Shaping a minibinder against a periplasmic protein

Our target is a substrate-binding periplasmic protein from Pyramidobacter piscolens. Its site centers on a strand near the C-terminus, together with nearby helices and loops.

The target sequence: MKKTADISNLHWRSLRQNSENNAQKGKDPVMKLKVCADLFPPYQYFDKQGNITGSDYEKVASILCESGYELDVTIADWAVISADFENGVYDVIFQIQDTPERLKKFFLSDKLRDAVTEVVTLQEELAGISAYSKLERYSVGVIDGFANGNAIDELAPECKRYFASSQELLDALDAGMVDCIVCDQGVRNYLRKQVARYRIADALTYLRPLYVMFHDRRLRDRFNEVMRQRRWFSKVAPLYGQV

The starting binder, 66 residues long: MSKEKKGKYELESDGEKLKVEVLSRLDSYLENEDGEEAYDVKVRDEDGKEQWVLVSKEDAEDIFNN

The predicted pose of the binder on its target:
């Protein structure tokens, strides 16, 4: 096997060694991918038994397994895993927005999903706002260091209050420390299930596309192929379970 | 027992039918090849096999509409 920047380079060396020893017959070794993402419930996190779970994890893992791989998945702090991915420790990282730098250095999948970002408030009047510029009259909670999008990021800094986490954002809203917050829809639902008092400024809801990122183009292309085969159902009818 | 808590559905694509229990809320949506908005939904079939499928935005809203 040629020695190139191939994700399976170590794997091919092992295959060559086994072939030369000729102590075995049969199958190629199963390729095992090192996959990482940050801790971000409900998308990827640990259940009560310590097993990795979450909707993005399950979707990505299902596609990679259908692509023929076994997985070694690490969910850990963003700063550590992002640096380790760039240094080649991991083959795959998910929960990724496309930046010019990433598009230049790595191979991104087709869009995995759109993250839904909301402006959440307890005030009925604010929920009726239809333009981001009108938020400048209010106190807006955001997570420190998050890129929320051009409209939110362009708001005057003095109208924004910065928090370390989504939990703190929601706590601050609940406590009246801010008039509204910018929050991921799935995170809000996870942290505040069945909370009827929240209002959403629906006209300000926006999408942030998310991707899976790879070092190996062939792996990215196979991931895309499997994902495109995901089945679409055009008709959906409820079933009543007792009749 | 027509309560909205029953999360069972029959899905159909080109004559193929699949009876499922819908498990999770939509976390994303995508546009299909024709530019139609589609949502990923996790389902469990009668054999207990779980998978992600795509449905229209309207269907997703009908499934998860409270």
């Amino acid at each position: 096997m040629k020695k190139t920047a191939d994700i399976s380079n170590l794997h091919w060396r092992s295959l060559r060694q086994n072939s030369e020893n000729n102590a075995q017959k049969g199958k190629d070794p199963v390729m095992k991918l090192k996959v990482c993402a940050d801790l971000f419930p409900p998308y990827q996190y640990f259940d009560k038994q310590g097993n990795i779970t979450g909707s993005d994890y399950e979707k990505v893992a299902s596609i990679l397994c259908e692509s023929g791989y076994e997985l070694d998945v690490t969910i850990a702090d963003w700063a550590v895993i992002s640096a380790d991915f760039e240094n080649g420790v991991y083959d795959v990282i998910f929960q990724i927005q496309d930046t010019p730098e990433r598009l230049k250095k790595f191979f991104l999948s087709d869009k995995l999903r759109d993250a839904v970002t909301e402006v959440v408030t307890l005030q009925e009047e604010l929920a009726g706002i239809s333009a981001y510029s009108k938020l400048e009259r209010y106190s807006v909670g955001v997570i420190d260091g998050f890129a929320n999008g051009n409209a939110i990021d362009e708001l005057a800094p003095e109208c924004k209050r910065y928090f370390a986490s989504s939990q703190e954002l929601l706590d601050a809203l609940d406590a009246g420390m801010v008039d509204c917050i910018v929050c991921d829809q799935g995170v809000r639902n996870y942290l505040r299930k069945q909370v009827a008092r929240y209002r959403i400024a629906d006209a300000l809801t926006y999408l942030r596309p998310l991707y899976v990122m790879f070092h190996d183009r062939r792996l990215r292309d196979r991931f895309n192929e499997v994902m495109r085969q995901r089945r679409w159902f055009s008709k959906v009818a409820p079933l009543y379970g007792q009749v | 027992m027509s309560k909205e808590k029953k999360g069972k559905y029959e899905l159909e694509s080109d004559g193929e039918k699949l009876k499922v229990e819908v498990l999770s809320r939509l976390d994303s949506y995508l546009e299909n090849e024709d530019g139609e908005e589609a949502y990923d939904v996790k389902v469990r079939d009668e054999d207990g096999k779980e998978q992600w499928v795509l449905v229209s935005k309207e269907d997703a809203e009908d499934i998860f509409n409270n």

All structures and binding outcomes here are predictions, with no measured affinities behind them.

At the start, the binder's second and sixth strands form backbone hydrogen bonds along target residues R231 to L239. Binder L11, L18 and V53 gather around target F233, while binder E16 and D40 form salt bridges with target R231 and K59, respectively. Each round mutates the current lead, the best binder so far, and is compared with it.

Round one brings L54->N, S56->L and N66->D, a combination favored by the calculation. In the sixth strand, serine 56 only grazes target W232, whereas leucine rests against target W232 and S234 and adds a backbone hydrogen bond to target F233. Covering the tryptophan plausibly helps, though no mutation is tested alone. Binder N54 keeps its backbone bonds despite reduced packing, and position 66 remains without a lasting contact. This becomes the current lead.

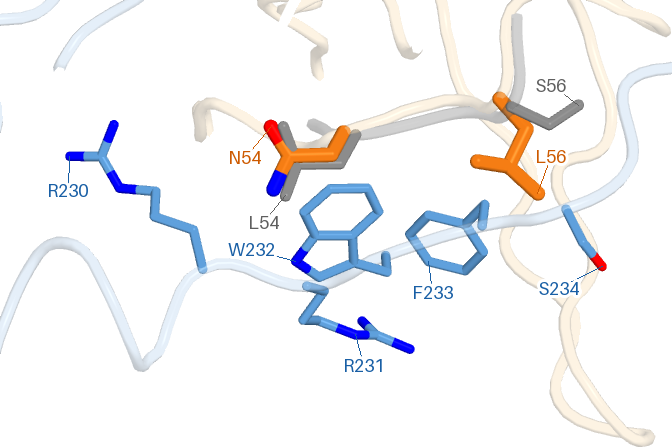
L54->N and S56->L beside target R230 to S234, with old side chains gray, new ones orange and target residues blue. Dashes in these pictures mark polar contacts in a single prediction; the description keeps to bonds found in a majority of the models.

Round two tries K8->M, E16->L, V53->A and L56->K, and is strongly disfavored. No reliable complex emerges, so we can only infer why. Leucine cannot keep binder E16's salt bridge to target R231, alanine offers target F233 less surface, and lysine replaces the leucine covering target W232.

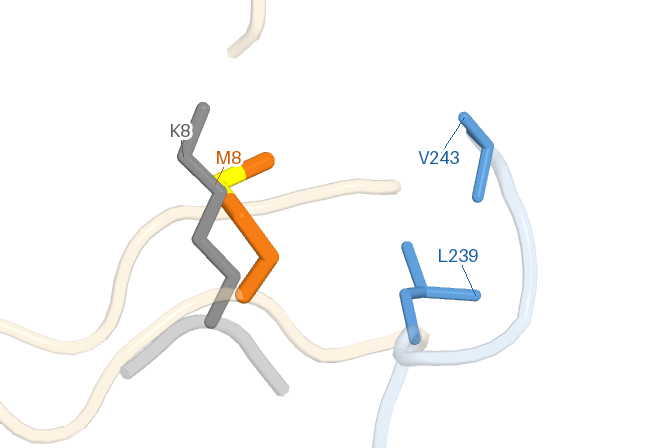
K8->M near target L239 and V243.

In round three, L26->M and A60->K are predicted to be deleterious. Binder L26, in the third strand, lies against target S55 and R113; methionine keeps the first but trades the second for target K59. In the binder's helix, position 60 loses a faint contact with target V236. Either change could be responsible, and the lead stands.

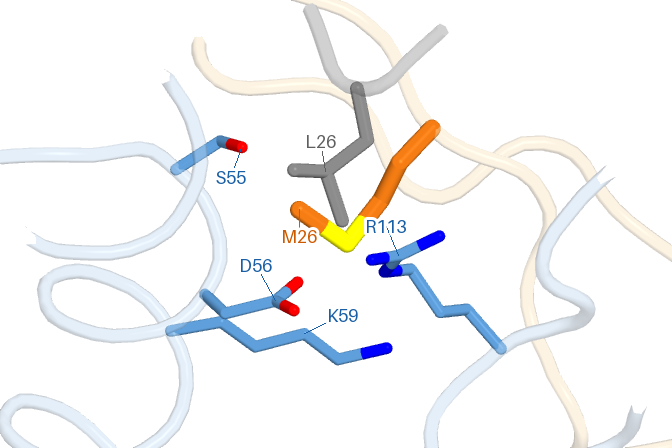
L26->M with target S55, D56, K59 and R113.

Round four pairs L26->Q with Y29->I, which the calculation strongly disfavors. The binder cannot be placed with confidence. Its loop residue Y29 only brushes target D114 in the lead, so losing the leucine against target S55 and R113 seems the likelier cost.

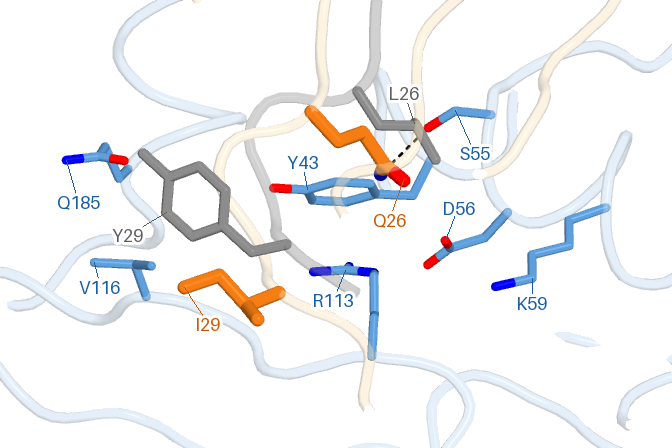
L26->Q and Y29->I among target residues including S55, K59 and R113.

For round five, E10->H, D27->S, Y29->E and V53->S are predicted to be highly deleterious. The binding arrangement becomes uncertain. Binder loop positions 27 and 29 have little contact to lose, but position 10 lies against target L239, and a small polar serine at 53 would be a poor partner for the ring of target F233.

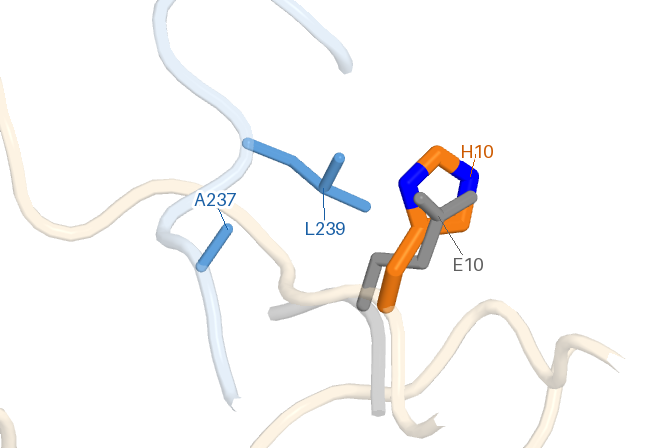
E10->H, laid onto the earlier design's pose, beside target A237 and L239.

Round six combines E10->L, L26->Q and Q51->E, and is heavily disfavored. Again there is no dependable complex. In the lead, binder E10 contacts target A237 and L239, and binder Q51 skims target R231. Suspicion falls on L26->Q, shared with round four, although it is not isolated.

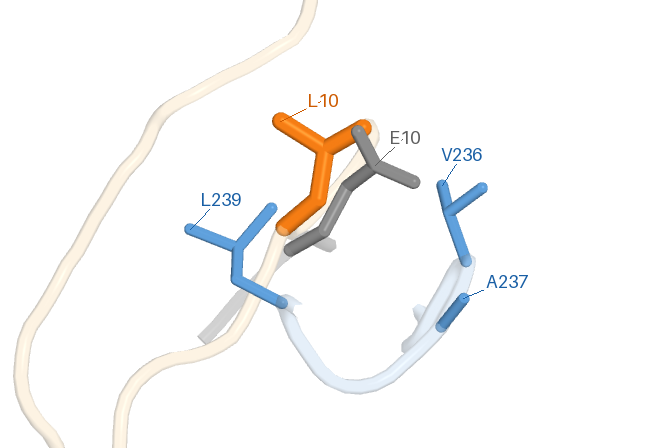
E10->L beside target V236, A237 and L239.

Round seven introduces D27->Q, Y29->F and D40->W. The calculation strongly disfavors them and settles on no clear placement. The two loop positions contribute only marginal contacts, while a bulky, neutral tryptophan in the fifth strand would remove the salt bridge to target K59, a plausible cost.

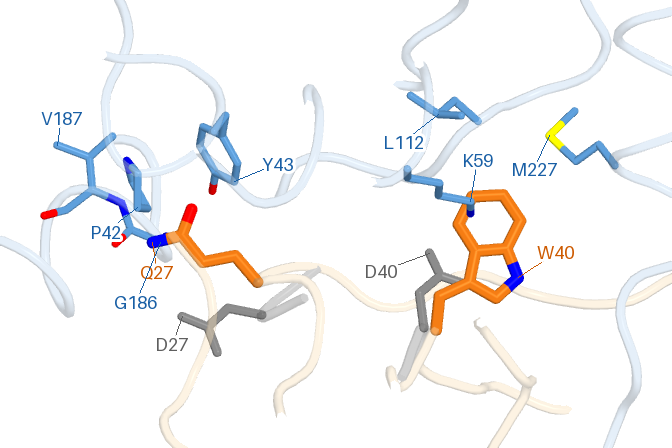
D40->W and D27->Q, laid onto the earlier design's pose, with target residues including K59, L112 and G186.

In round eight, Y9->V, L11->F, E31->Y and D40->S are predicted to be very deleterious. Lacking a trustworthy structure, we reason from the lead. Valine would shrink the side chain lying along target V236 to P238, phenylalanine might crowd target F233, and serine gives up the charge facing target K59. Binder E31 has only a glancing contact with target W232.

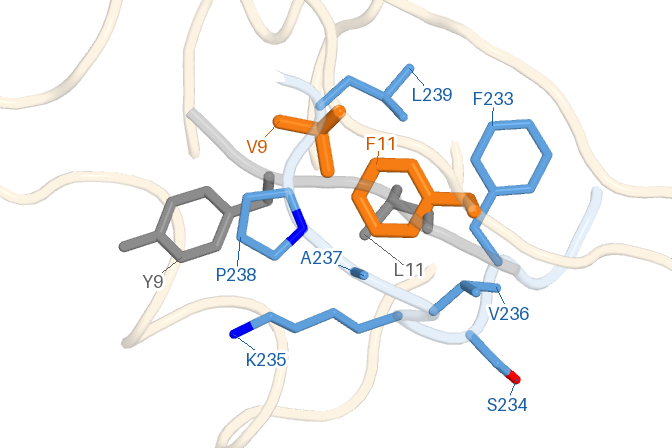
L11->F and Y9->V along target F233 to L239.

Round nine makes S2->I and E10->L, which are predicted to be beneficial. In the first strand, serine 2 has no stable partner, but isoleucine settles against target G54 and S55. Leucine 10 retains glutamate's contacts and adds packing and a backbone hydrogen bond with target V236. The binder shifts, bringing its M1 to target S55 and Y190 while its Y9 and L11 leave target V236. Added nonpolar contact may explain the gain. Both mutations join those from round one in the current lead.

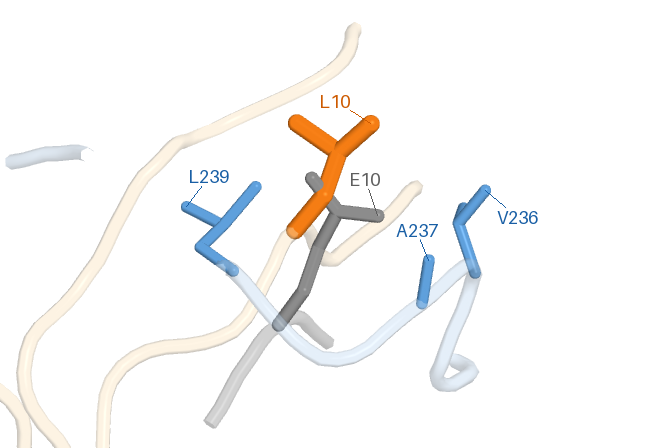
E10->L with target V236, A237 and L239.

Round ten tests L26->Q and D59->A, and is strongly disfavored. Glutamine makes hydrogen bonds to target S55 and D56 but loses leucine's contact with target K59. In the binder's helix, alanine gives up aspartate's hydrogen bond to the backbone of target K235. The binder also moves, and its M1 lets go of target S55 and Y190. Apparently the new bonds do not repay the losses.

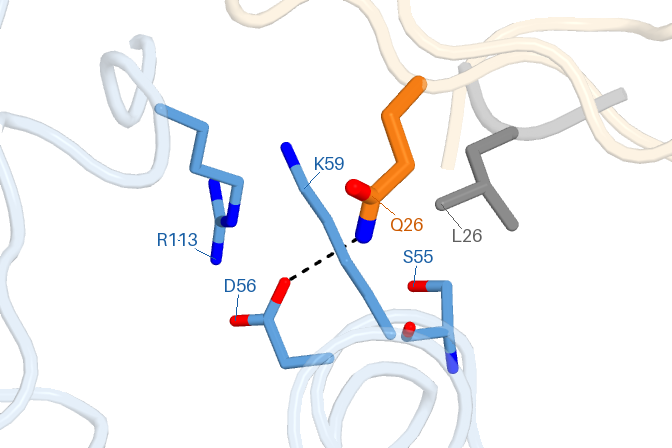
L26->Q near target S55, D56, K59 and R113.

With L10->S, L18->R, G48->K and E50->S, round eleven is predicted to be highly deleterious. No convincing complex forms. Serine would strip nonpolar cover from target V236 and L239, and arginine would put a charge where binder L18 meets target F233. Binder positions 48 and 50 have no persistent target contact in the lead.

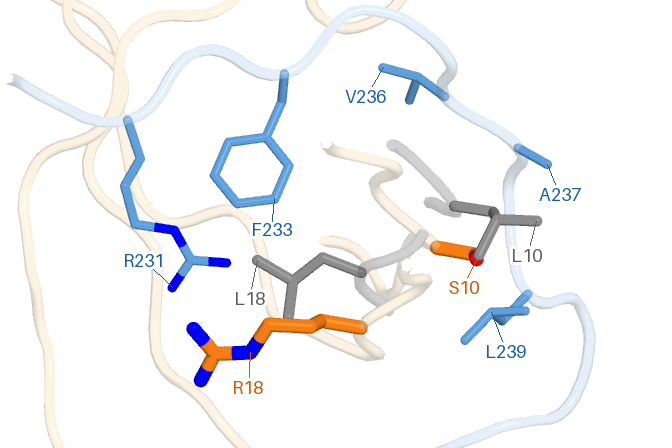
L10->S and L18->R with target residues including F233, V236 and L239.

Round twelve brings Y29->I, L30->Q, Q51->E and D59->A, and the calculation favors the set. In the sixth strand, glutamate 51 gains a salt bridge to target R231 where glutamine had no regular partner. In the fourth, position 30 exchanges packing along target K111 to R113 for a hydrogen bond to target K59. Binder A59 now leans on target V236, and binder I29 just reaches target R113 and D114. Polar partners for basic side chains may be the benefit, and all four mutations enter the current lead. Three of them, like E10->L, earlier fared badly alongside L26->Q, which strengthens the case against that glutamine.

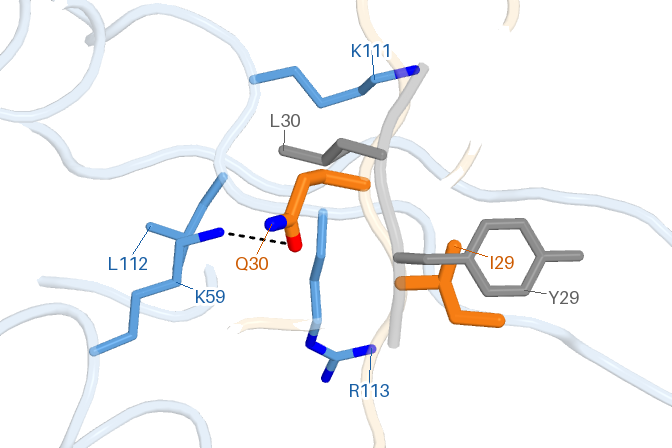
L30->Q and Y29->I near target K59, K111, L112 and R113.

In round thirteen, K8->R, L11->K and V53->I are heavily disfavored. The binder's placement is unresolved. Binder K8 holds target L239 through its backbone, which arginine could also do, and isoleucine keeps position 53 nonpolar. The likeliest problem is lysine's charge replacing leucine against target F233 and V236.

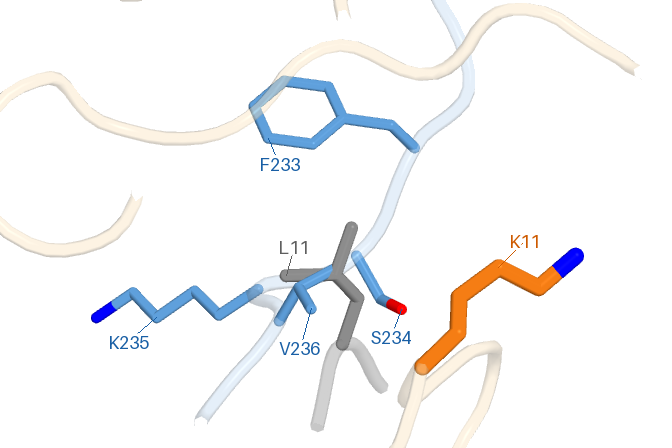
L11->K beside target F233 to V236.

Round fourteen tries I2->D, L10->A, E12->R and I29->M, predicted to be strongly deleterious. Aspartate 2 loses isoleucine's hold on target G54, S55 and E58, and binder M1 leaves target P42 and Y190. Alanine 10 no longer reaches target L239. Positions 10 and 12 keep their backbone bonds and position 29 stays peripheral, so lost packing is the probable cause.

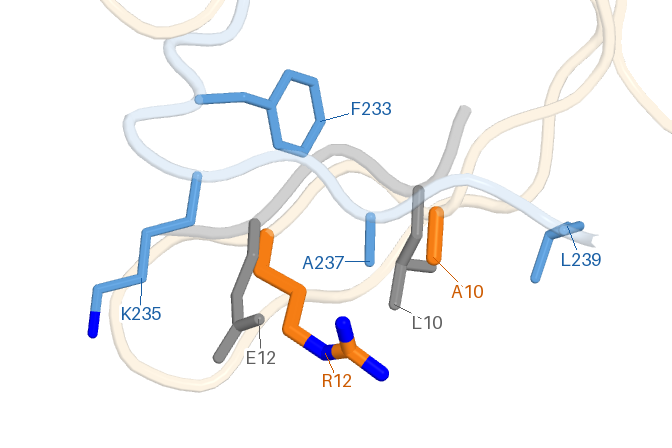
L10->A and E12->R with target F233, K235, A237 and L239.

Round fifteen pairs K8->Y with L11->I, and the calculation strongly disfavors them. Tyrosine keeps the backbone bond to target L239 and adds packing there, while isoleucine still meets target F233 and V236. These contacts do not explain the result.

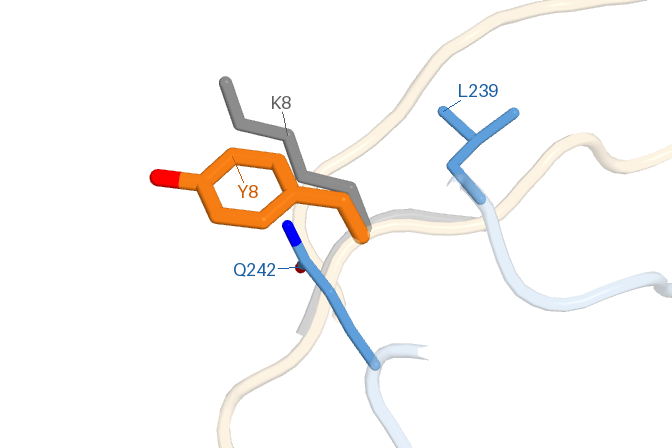
K8->Y near target L239 and Q242.

The best design is therefore the lead from round twelve, strongly favored by the calculation over the start. It carries S2->I, E10->L, Y29->I, L30->Q, Q51->E, L54->N, S56->L, D59->A and N66->D.

Its sequence: MIKEKKGKYLLESDGEKLKVEVLSRLDSIQENEDGEEAYDVKVRDEDGKEEWVNVLKEAAEDIFND

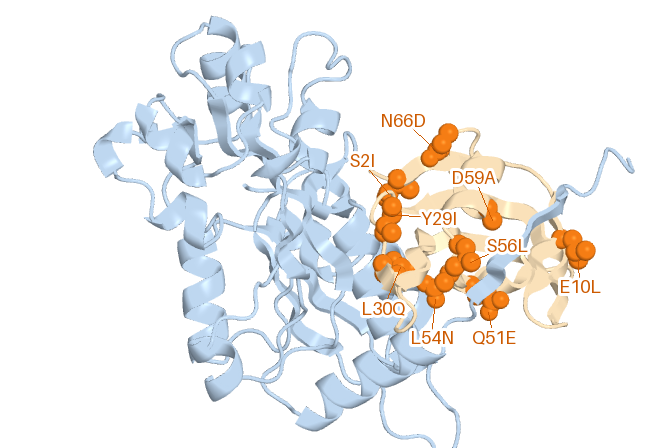
The whole final complex, with the target pale blue, the binder pale orange and side chains that differ from the start as orange spheres.

So what does this target want? The predictions favor backbone pairing with target R231 to L239, supplied by binder positions 8, 10, 12, 54 and 56. Around that they favor nonpolar side chains: binder L11, L18 and V53 at target F233, binder L56 at target W232, binder L10 at target L239, and binder I2 and L26 near target S55. Basic residues are best met by acidic or polar partners, with binder E16 and E51 facing target R231, and binder D40 and Q30 facing target K59.

Because the mutations come in groups, each preference is an inference. With that caution, the predictions argue against shrinking or charging the nonpolar contacts, removing the salt bridges, or replacing binder L11 or L26, where even similar side chains appear only in disfavored designs.